Biochemist: The target is a DUF4230 domain-containing protein from Saprospiraceae, with this sequence: MSNEVILNQIKEVAKLVSVEGYFTEIYKYKNYYNLDWSIFTKRALVRVKAKVSMGIDLNKMKFDFDETSKTLTIGPMPQPELFSIDHDIDYYDISEGTFNSFSSDDFNKINNDVKQYIRNVALKSELPQRAKLQSQKTLETIRILAETAGWKVIEEGIAPEKG

The starting minibinder is: MNDEEFDRLEERVYRRLDRKVQKIVDAERRGDSEETVERHLADWQRAAAEGDAELNRGYEELQAWRAAQ

Backbone model:
């Protein structure tokens, strides 16, 4: 099997590897509040549902084919990165008129603060480890494809994989 | 689990959490003691953690099912 055929198979397998996680939080009771106006009180609840996508872009990895030794060297695996946050915010008005005083700028600031909060939660969750494990499974598929085609496989800069 | 099964799981989890949020809202509107409100909040937090775990496990199963199709 030629290196061009193997490379095409690698590209189909090694696209963007992502995992997703669900997070549900109440903003008010987390004392996570840094707004310029006084809406952060016990009299209003902001509930957040979030779906987070995190992963490793294996397309950024370098694949080096040495035809003389018939060796495929796979460059180091990148660290997981956050790809997207898709969140939904529900507001519960505890006191009459609480949200009637909010401008669109106020709601935009809440939205941005929520995104930052969810980003921090996701980075400290199990998502980065799950992204690494899924990426390792994908690399194993690549290794098998190359080895079946007669290539010796070496993985570079792989502090976690010492193999 | 297929897409329809995951949608049903999501609906079940959020419906349960919505009922518990309403308990917090109702307690606040009644002027219940801070202790009572905090008890409802703690109950919601436990249910939310359980719900997130259910959704994350279910989503992994959905992804496995999709990969097998």
């Amino acid at each position: 099997m030629s290196n061009e055929v193997i490379l095409n198979q690698i590209k189909e397998v090694a696209k963007l590897v992502s995992v997703e996680g669900y997070f549900t939080e109440i903003y008010k009771y987390k004392n996570y509040y840094n707004l310029d106006w006084s809406i952060f009180t016990k009299r209003a609840l902001v509930r957040v549902k979030a779906k987070v996508s995190m992963g490793i872009d294996l397309n950024k990895m370098k694949f080096d084919f040495d035809e003389t030794s018939k060796t495929l060297t796979i460059g180091p695996m990148p660290q997981p990165e956050l790809f997207s946050i898709d969140h939904d915010i529900d507001y519960y008005d505890i006191s009459e008129g609480t949200f009637n005083s909010f401008s669109s700028d106020d709601f935009n600031k809440i939205n941005n603060d929520v995104k930052q909060y969810i980003r921090n939660v996701a980075l400290k969750s199990e998502l980065p480890q799950r992204a690494k494990l899924q990426s390792q499974k994908t690399l194993e598929t690549i290794r098998i494809l190359a080895e079946t085609a007669g290539w010796k496989v070496i993985e570079e800069g792989i502090a976690p994989e010492k193999g | 689990m297929n897409d329809e099964e995951f949608d049903r799981l999501e609906e079940r989890v959020y419906r349960r959490l919505d009922r518990k949020v309403q308990k917090i809202v109702d307690a606040e509107r009644r002027g219940d003691s801070e202790e009572t409100v905090e008890r409802h909040l703690a109950d919601w937090q436990r249910a939310a953690a359980e719900g997130d775990a259910e959704l994350n496990r279910g989503y992994e199963e959905l992804q496995a099912w999709r990969a097998a199709q």

Structural biologist: All the structures and binding outcomes here are computed predictions, and none has been measured.

Biochemist: Following Val37Ala, how does the binder's predicted binding compare with the starting design's?

Structural biologist: It is comparable, so the starting design stays. Position 37 is on the binder's second helix, where neither valine nor alanine keeps up a contact with the target. Shortening the side chain apparently removes nothing the interface uses.

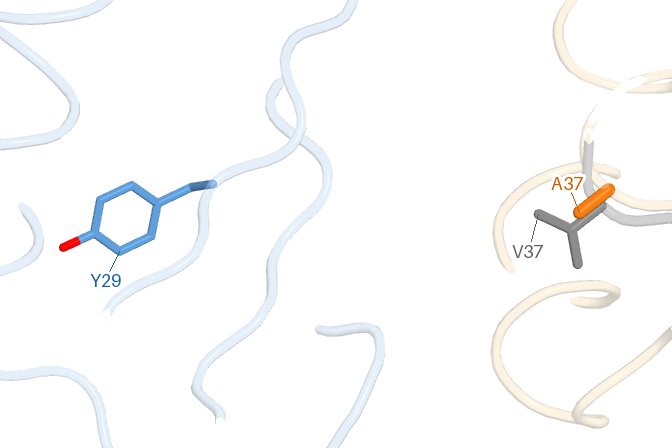
Val37Ala near target Tyr29, with the old side chain in gray, the new one in orange and target residues in blue. Dashes in these pictures mark polar contacts in a single prediction; the text goes by what most predictions agree on, which may be fewer bonds.

Biochemist: Imagine a version that differs only by Tyr59His. How would its affinity compare?

Structural biologist: Its predicted affinity is higher, making it the best design so far. On the second helix, tyrosine hydrogen-bonds to target Glu20 and rests against Glu20, Tyr22 and Lys51. Histidine keeps all of that except the Lys51 contact, while binder Asn56 loses touch with target Gly21. The smaller polar ring may sit more comfortably beside Glu20, though the contacts alone don't explain the gain.

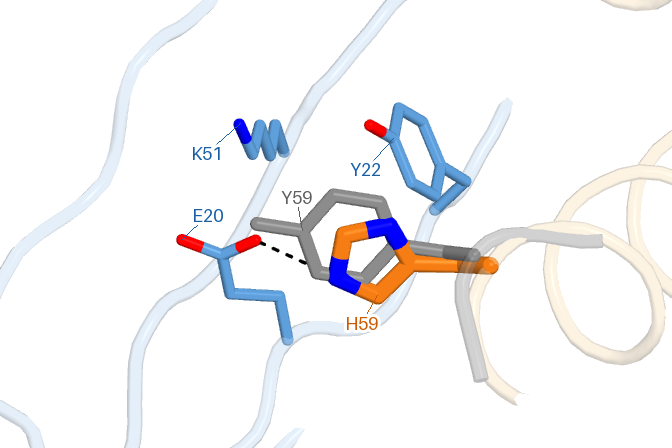
Tyr59His with target Glu20, Tyr22 and Lys51.

Biochemist: Does the Asp18Gln variant of that design lose affinity?

Structural biologist: Yes, it is predicted to, and Asp18 stays. This first-helix aspartate forms a salt bridge with target Arg47. With glutamine, the binder cannot be placed reliably on the target. Glutamine can hydrogen-bond but is neutral, so the negative charge probably matters.

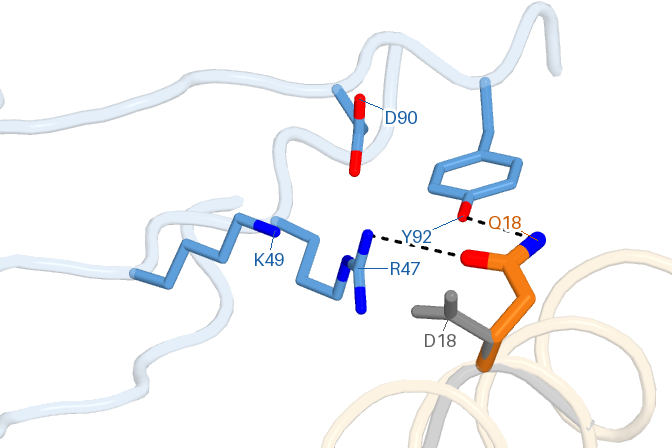
Asp18Gln with target Arg47, Lys49, Asp90 and Tyr92.

Biochemist: Do Tyr14Leu and Asn56Ile together improve binding?

Structural biologist: No, they make predicted binding far worse, and both are dropped. Binder Tyr14, on the first helix, lies against target Lys49, and binder Asn56 hydrogen-bonds to the backbone of target Tyr22. The variant has no dependable bound arrangement. It gives up both an aromatic ring and a polar amide, and either loss could be responsible.

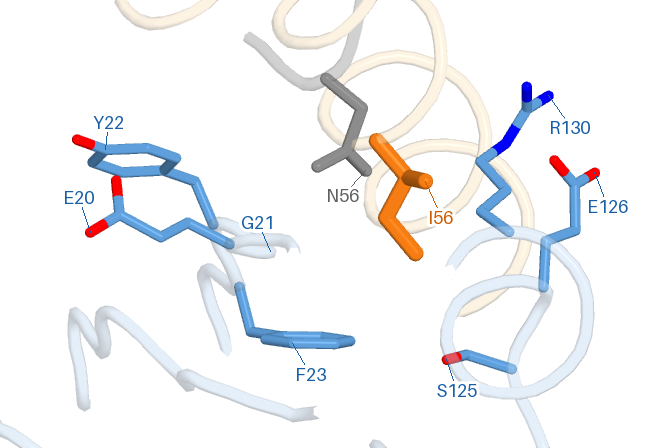
Asn56Ile with nearby target residues, including Gly21, Tyr22, Phe23 and Arg130.

Biochemist: Following Tyr14Phe alone, how does the binder compare with the best design so far?

Structural biologist: It is predicted to bind worse, so Tyr14 remains. Phenylalanine retains the ring that lies on target Lys49, yet the binder's placement becomes uncertain. That suggests the hydroxyl contributes in this polar neighborhood, although the tyrosine shows no hydrogen bond to the target to account for it.

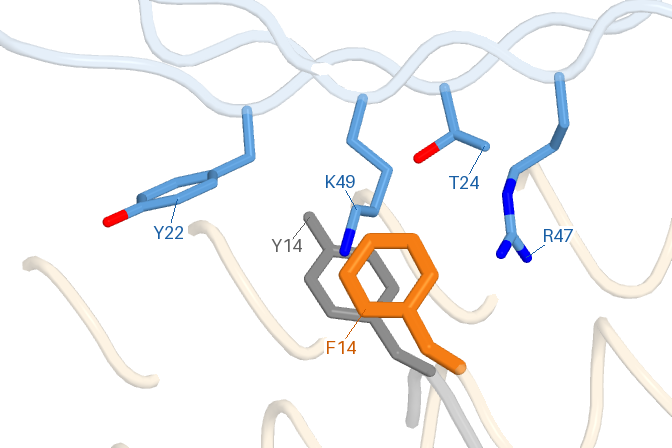
Tyr14Phe with target Tyr22, Thr24, Arg47 and Lys49.

Biochemist: Suppose the only difference is Glu38Asn. How would affinity compare?

Structural biologist: It is expected to be roughly unchanged, and the replacement is not kept. Glu38, on the binder's second helix, has no lasting target contact, and asparagine only grazes target Lys28. Like its neighbor at 37, this position seems peripheral.

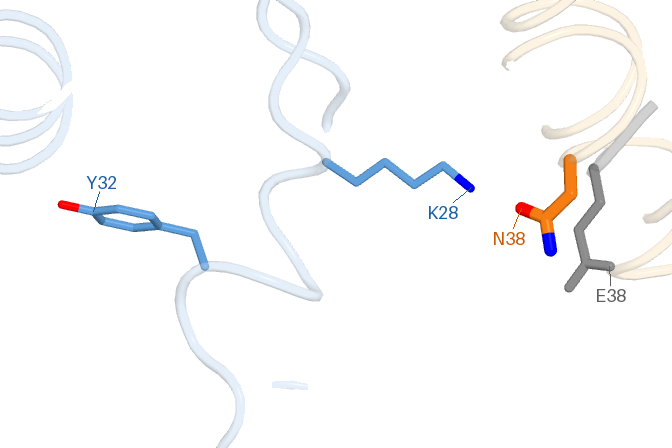
Glu38Asn with target Lys28 and Tyr32.

Biochemist: Does the Asp52Pro variant lose affinity?

Structural biologist: No, it gains predicted affinity and becomes the best design so far. On the second helix, aspartate sits against target Phe23 and Thr24, hydrogen-bonding to both the backbone and side chain of Thr24. Proline instead leans on target Tyr22, and binder Arg29 stops packing against target Ile94. A nonpolar ring may suit Tyr22, but proline tends to strain helices and gives up those hydrogen bonds, so the gain is hard to explain.

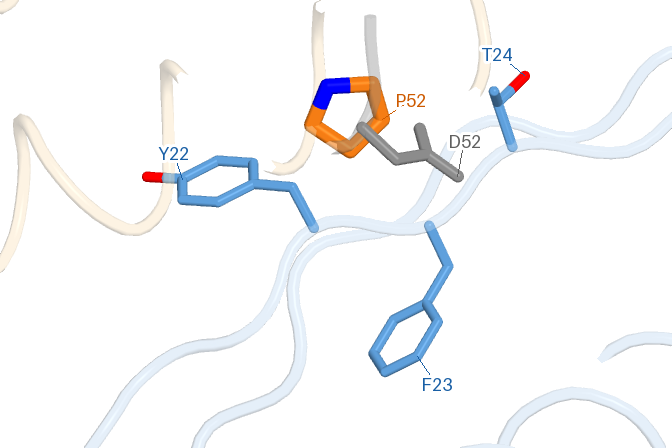
Asp52Pro with target Tyr22, Phe23 and Thr24.

Biochemist: Does combining Glu28Leu with His59Arg improve binding?

Structural biologist: No, modelled binding is far worse, and neither is kept. In the best design so far, first-helix Glu28 makes a salt bridge to target Lys28, hydrogen-bonds to target Tyr29 and touches target Ile94. Binder His59 engages target Glu20 and Tyr22. No trustworthy complex emerges for the variant. Leucine cannot make glutamate's polar contacts, and arginine may be too long for histidine's place, but this step cannot separate the effects.

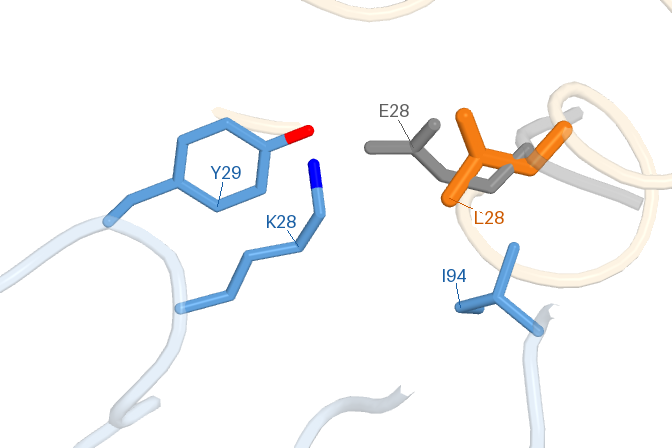
Glu28Leu, with the variant laid onto the earlier design's pose, beside target Lys28, Tyr29 and Ile94.

Biochemist: Following Leu17Asp and Pro52Asp, how does binding compare?

Structural biologist: It is predicted to be better, and both are carried forward. On the first helix, leucine only brushes target Thr24 and Arg47, whereas aspartate forms a salt bridge with Arg47. The restored Asp52 regains its hydrogen bonds to target Thr24 and contacts Tyr22 and Phe23. Only Leu17Asp distinguishes this binder from the one that preceded the proline, which points to a benefit from extra negative charge beside Arg47.

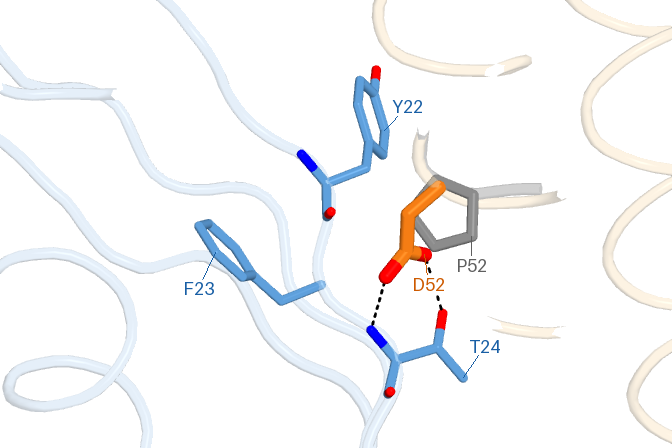
Pro52Asp with target Tyr22, Phe23 and Thr24.

Biochemist: Imagine that design with Asp18Phe and Glu28Asp. How would its affinity compare?

Structural biologist: Its computed affinity is far lower, so both are discarded. Binder Asp18 pairs with target Arg47 and binder Glu28 rests on target Ile94, but the variant's position on the target is unresolved. Phenylalanine removes the charge at 18, as glutamine does, and adds bulk. Aspartate shortens the reach at 28, which could also contribute.

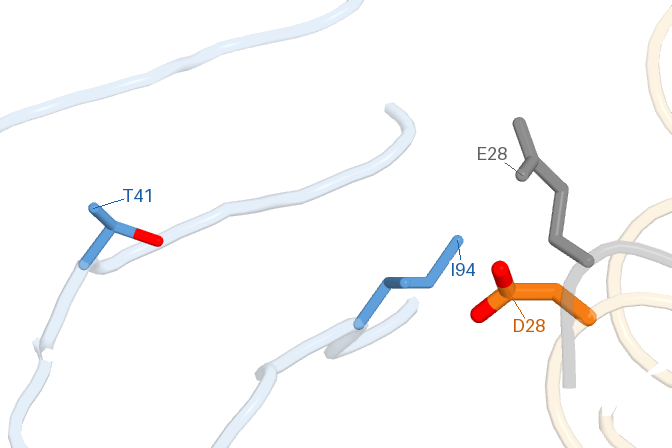
Glu28Asp with target Thr41 and Ile94.

Biochemist: Does a variant with Trp44Phe and Leu55Lys lose affinity?

Structural biologist: No, predicted affinity is preserved, though neither second-helix replacement is adopted. Tryptophan spans target Thr24, Glu25 and Ile26, while the smaller phenylalanine reaches only Ile26. Lysine keeps leucine's contact with target Tyr22, plausibly through its hydrocarbon stem. Binder Asp17 loses its salt bridge, but binder Val21 and Ala48 settle against target Arg47 and Thr24 respectively, which may compensate.

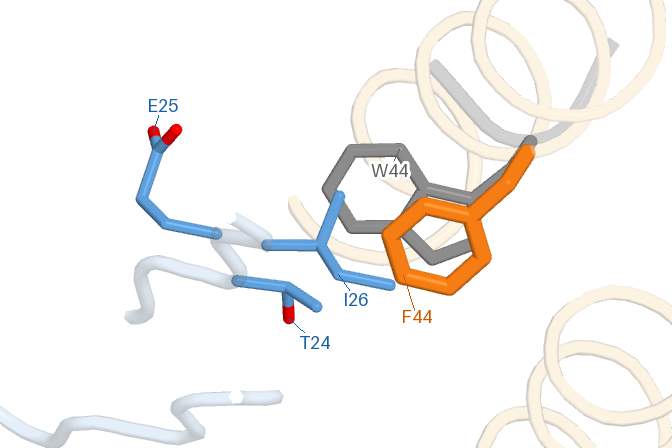
Trp44Phe with target Thr24, Glu25 and Ile26.

Biochemist: Do Tyr14Trp and Asp52Gln improve binding?

Structural biologist: No, the pair is predicted to be roughly neutral and is left behind. The larger tryptophan keeps target Lys49 and also reaches Thr24. Glutamine gives up target Phe23 and Thr24, but stays against Tyr22 and hydrogen-bonds to its backbone. Binder Asn56 and His59 lose their contacts with that tyrosine, while binder Val21, Val25 and Gln63 gain contacts with target Arg47, Leu45 and Ser18 respectively. The gains and losses seem to cancel.

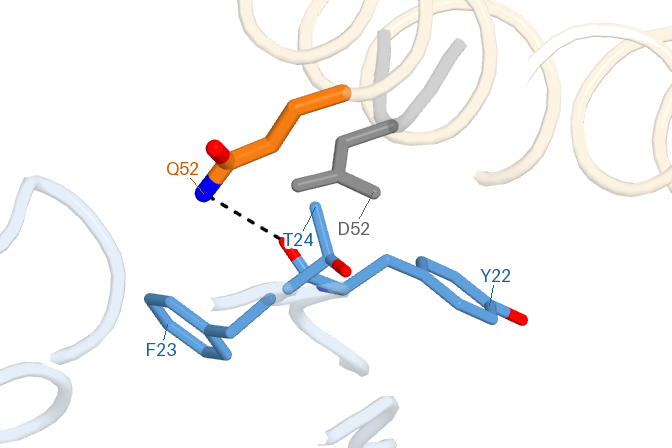
Asp52Gln with target Tyr22, Phe23 and Thr24.

Biochemist: Following Gln22Arg, how does the binder compare with the best design so far?

Structural biologist: It is expected to bind comparably, so Gln22 stays. From the first helix, either side chain only skims target Tyr92, and the added charge finds no salt-bridge partner. Binder Ala48 gains contact with target Thr24, without evident benefit.

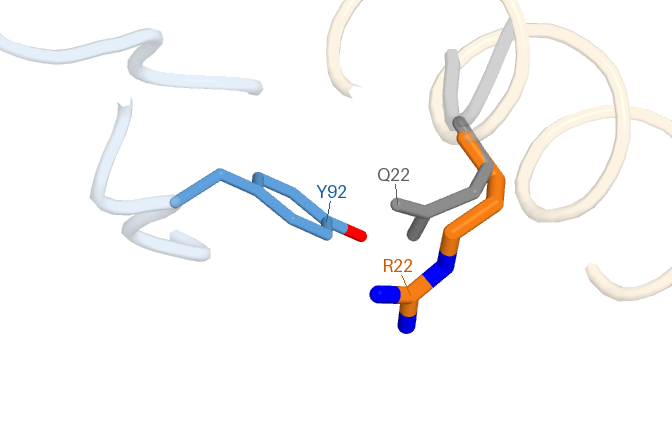
Gln22Arg with target Tyr92.

Biochemist: If the only difference were Asp17Thr, how would affinity compare?

Structural biologist: It is predicted to be lower, and Asp17 is retained. The salt bridge with target Arg47 gives way to a glancing contact. Neither threonine nor the original leucine can pair with arginine's charge, which supports the inference that this position benefits from an acid.

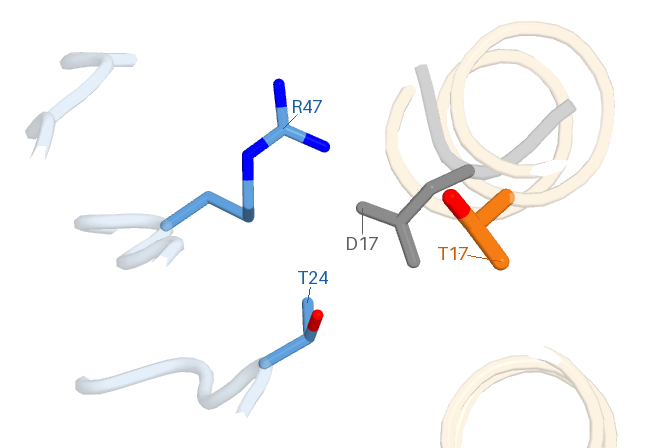
Asp17Thr with target Thr24 and Arg47.

Biochemist: Does the Ala48Met variant lose affinity?

Structural biologist: Yes, the predicted loss is large, so alanine stays. On the second helix, Ala48 just reaches target Thr24. Methionine presses against Thr24 and Glu25, and binder Asp52 loses contact with target Tyr22. The longer side chain probably props the helix away from the target's strand, so extra contact at one position can mean a poorer fit overall.

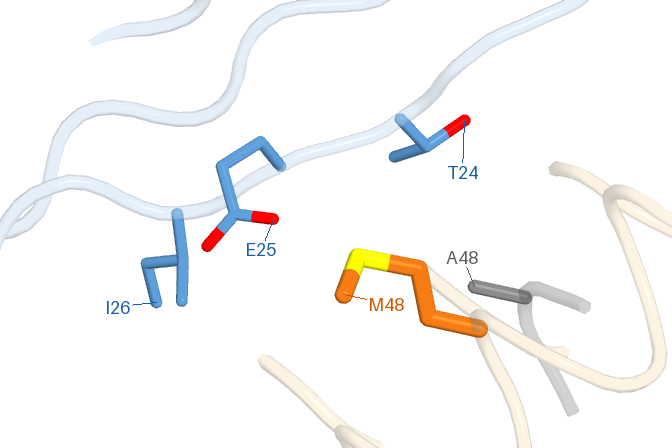
Ala48Met with target Thr24, Glu25 and Ile26.

Biochemist: Do Leu41Tyr and Gln63Lys improve binding?

Structural biologist: Yes, predicted binding improves, and this becomes the best design so far. Both lie on the second helix. Leucine only grazes target Ile26 and Lys28, whereas tyrosine's broad ring settles on Ile26. Glutamine scarcely meets target Glu20, whereas lysine forms a salt bridge with it and hydrogen-bonds to the backbone of target Ser18. Binder Ala48 also closes on target Thr24, although binder Glu60 now sits near the like charge of Glu20. Either replacement, or both, could supply the gain.

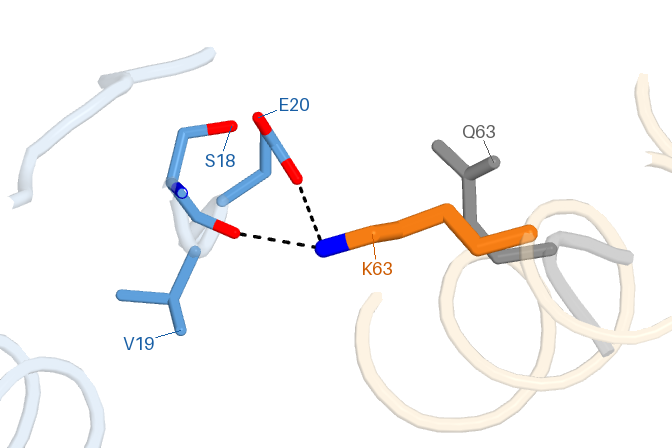
Gln63Lys with target Ser18, Val19 and Glu20.

Biochemist: Following Val21Ala and Asp52Val, how does binding compare?

Structural biologist: It is computed to be worse, and neither is kept. At 21, on the first helix, alanine still contacts target Tyr92. Valine at 52 preserves the packing along target Tyr22, Phe23 and Thr24 but loses the hydrogen bonds to Thr24. Binder Ala48 also loses its packing, and binder His59 its hydrogen bond, though binder Glu60 is no longer close to target Glu20. Lost hydrogen bonds are a plausible cause, but proline does well without those at 52, and the smaller residue at 21 may matter too.

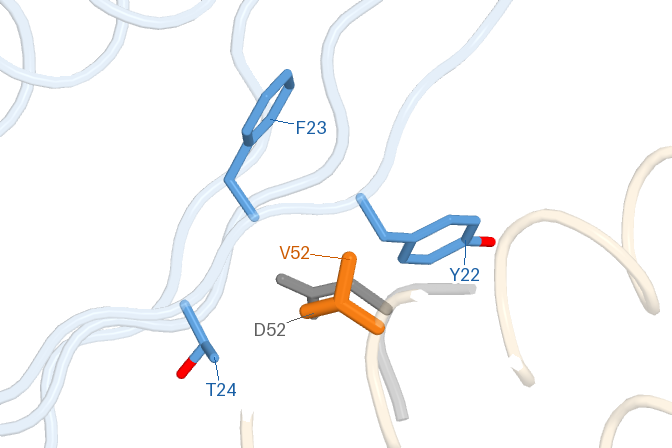
Asp52Val with target Tyr22, Phe23 and Thr24.

Biochemist: Imagine the best design so far with Asp3Glu and Gln22Arg. How would its affinity compare?

Structural biologist: Predicted affinity is about the same, so neither is adopted. Position 3, early in the first helix, makes no stable target contact with either acid. Arginine at 22 now lies against target Tyr92, which glutamine only brushes. Binder Tyr14 gains a backbone hydrogen bond to target Arg47, while binder His59 trades its hydrogen bond to target Glu20 for contact with Lys51. These shifts appear to bring no net advantage.

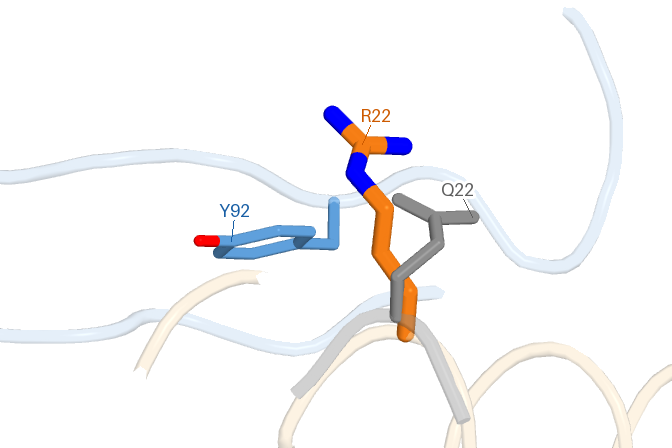
Gln22Arg with target Tyr92.

Biochemist: Does the Leu55Gln variant lose affinity?

Structural biologist: Yes, modelled affinity falls, and Leu55 stays. Glutamine keeps the contact with target Tyr22 and adds a hydrogen bond to target Lys49, which also forms a salt bridge with binder Asp52. Meanwhile, binder Tyr14 shifts from Lys49 to target Arg47. The new polar contacts may not repay the cost of shedding water and disturbing that packing. Polarity alone is an unlikely explanation, since lysine is tolerated here alongside Trp44Phe.

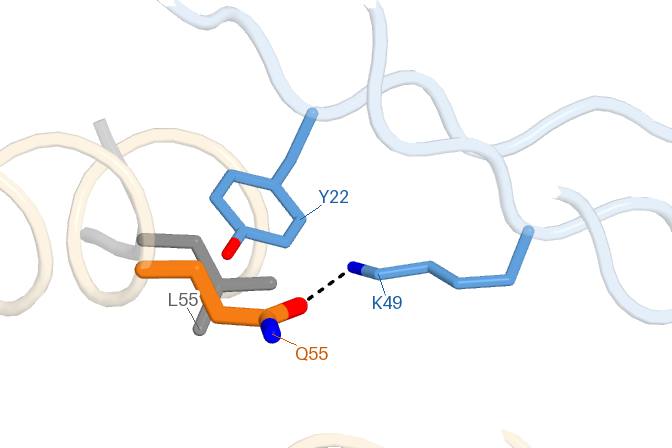
Leu55Gln with target Tyr22 and Lys49.

Biochemist: Which design is best overall?

Structural biologist: The one carrying Leu17Asp, Leu41Tyr, Tyr59His and Gln63Lys. It is predicted to bind far better than the starting design, and its interface is modelled with confidence. Its sequence is: MNDEEFDRLEERVYRRDDRKVQKIVDAERRGDSEETVERHYADWQRAAAEGDAELNRGHEELKAWRAAQ

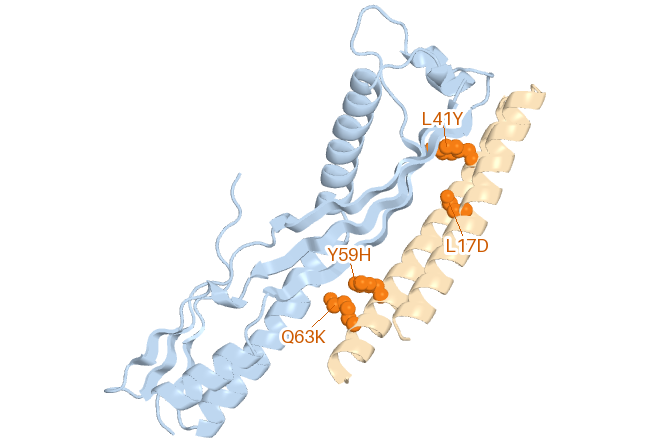
The whole final complex, with the target in pale blue, the binder in pale orange and side chains that differ from the start as orange spheres.

Biochemist: What does this target want from a binder?

Structural biologist: The predictions favor two helices lying across the target's strands. On the first, they favor aspartates at 17 and 18 near target Arg47. In the final design, Asp17 makes the salt bridge while Asp18 hydrogen-bonds to target Tyr92. Position 14 seems to prefer an aromatic with a polar group against target Lys49. Binder Val21, Ile24 and Val25 provide nonpolar cover for target Tyr92 and Leu45, and binder Glu28 and Arg29 meet target Ile94, though no step isolates their contributions.

On the second helix, the predictions favor a small residue at 48 facing target Thr24, leucine at 55 against target Tyr22, and histidine at 59 beside target Glu20. Tyrosine at 41 and lysine at 63 are favored as a pair, reaching target Ile26 and Glu20. Binder Trp44 covers target Thr24 through Ile26, and binder Asp52 hydrogen-bonds to Thr24, although both positions accept some alternatives.

The predictions argue against removing the charge at 17 or 18, dropping the hydroxyl at 14, adding bulk at 48 or placing glutamine at 55. The paired replacements involving 28 or 56 also fare badly, while those tried at 3, 22, 37 and 38 make little difference.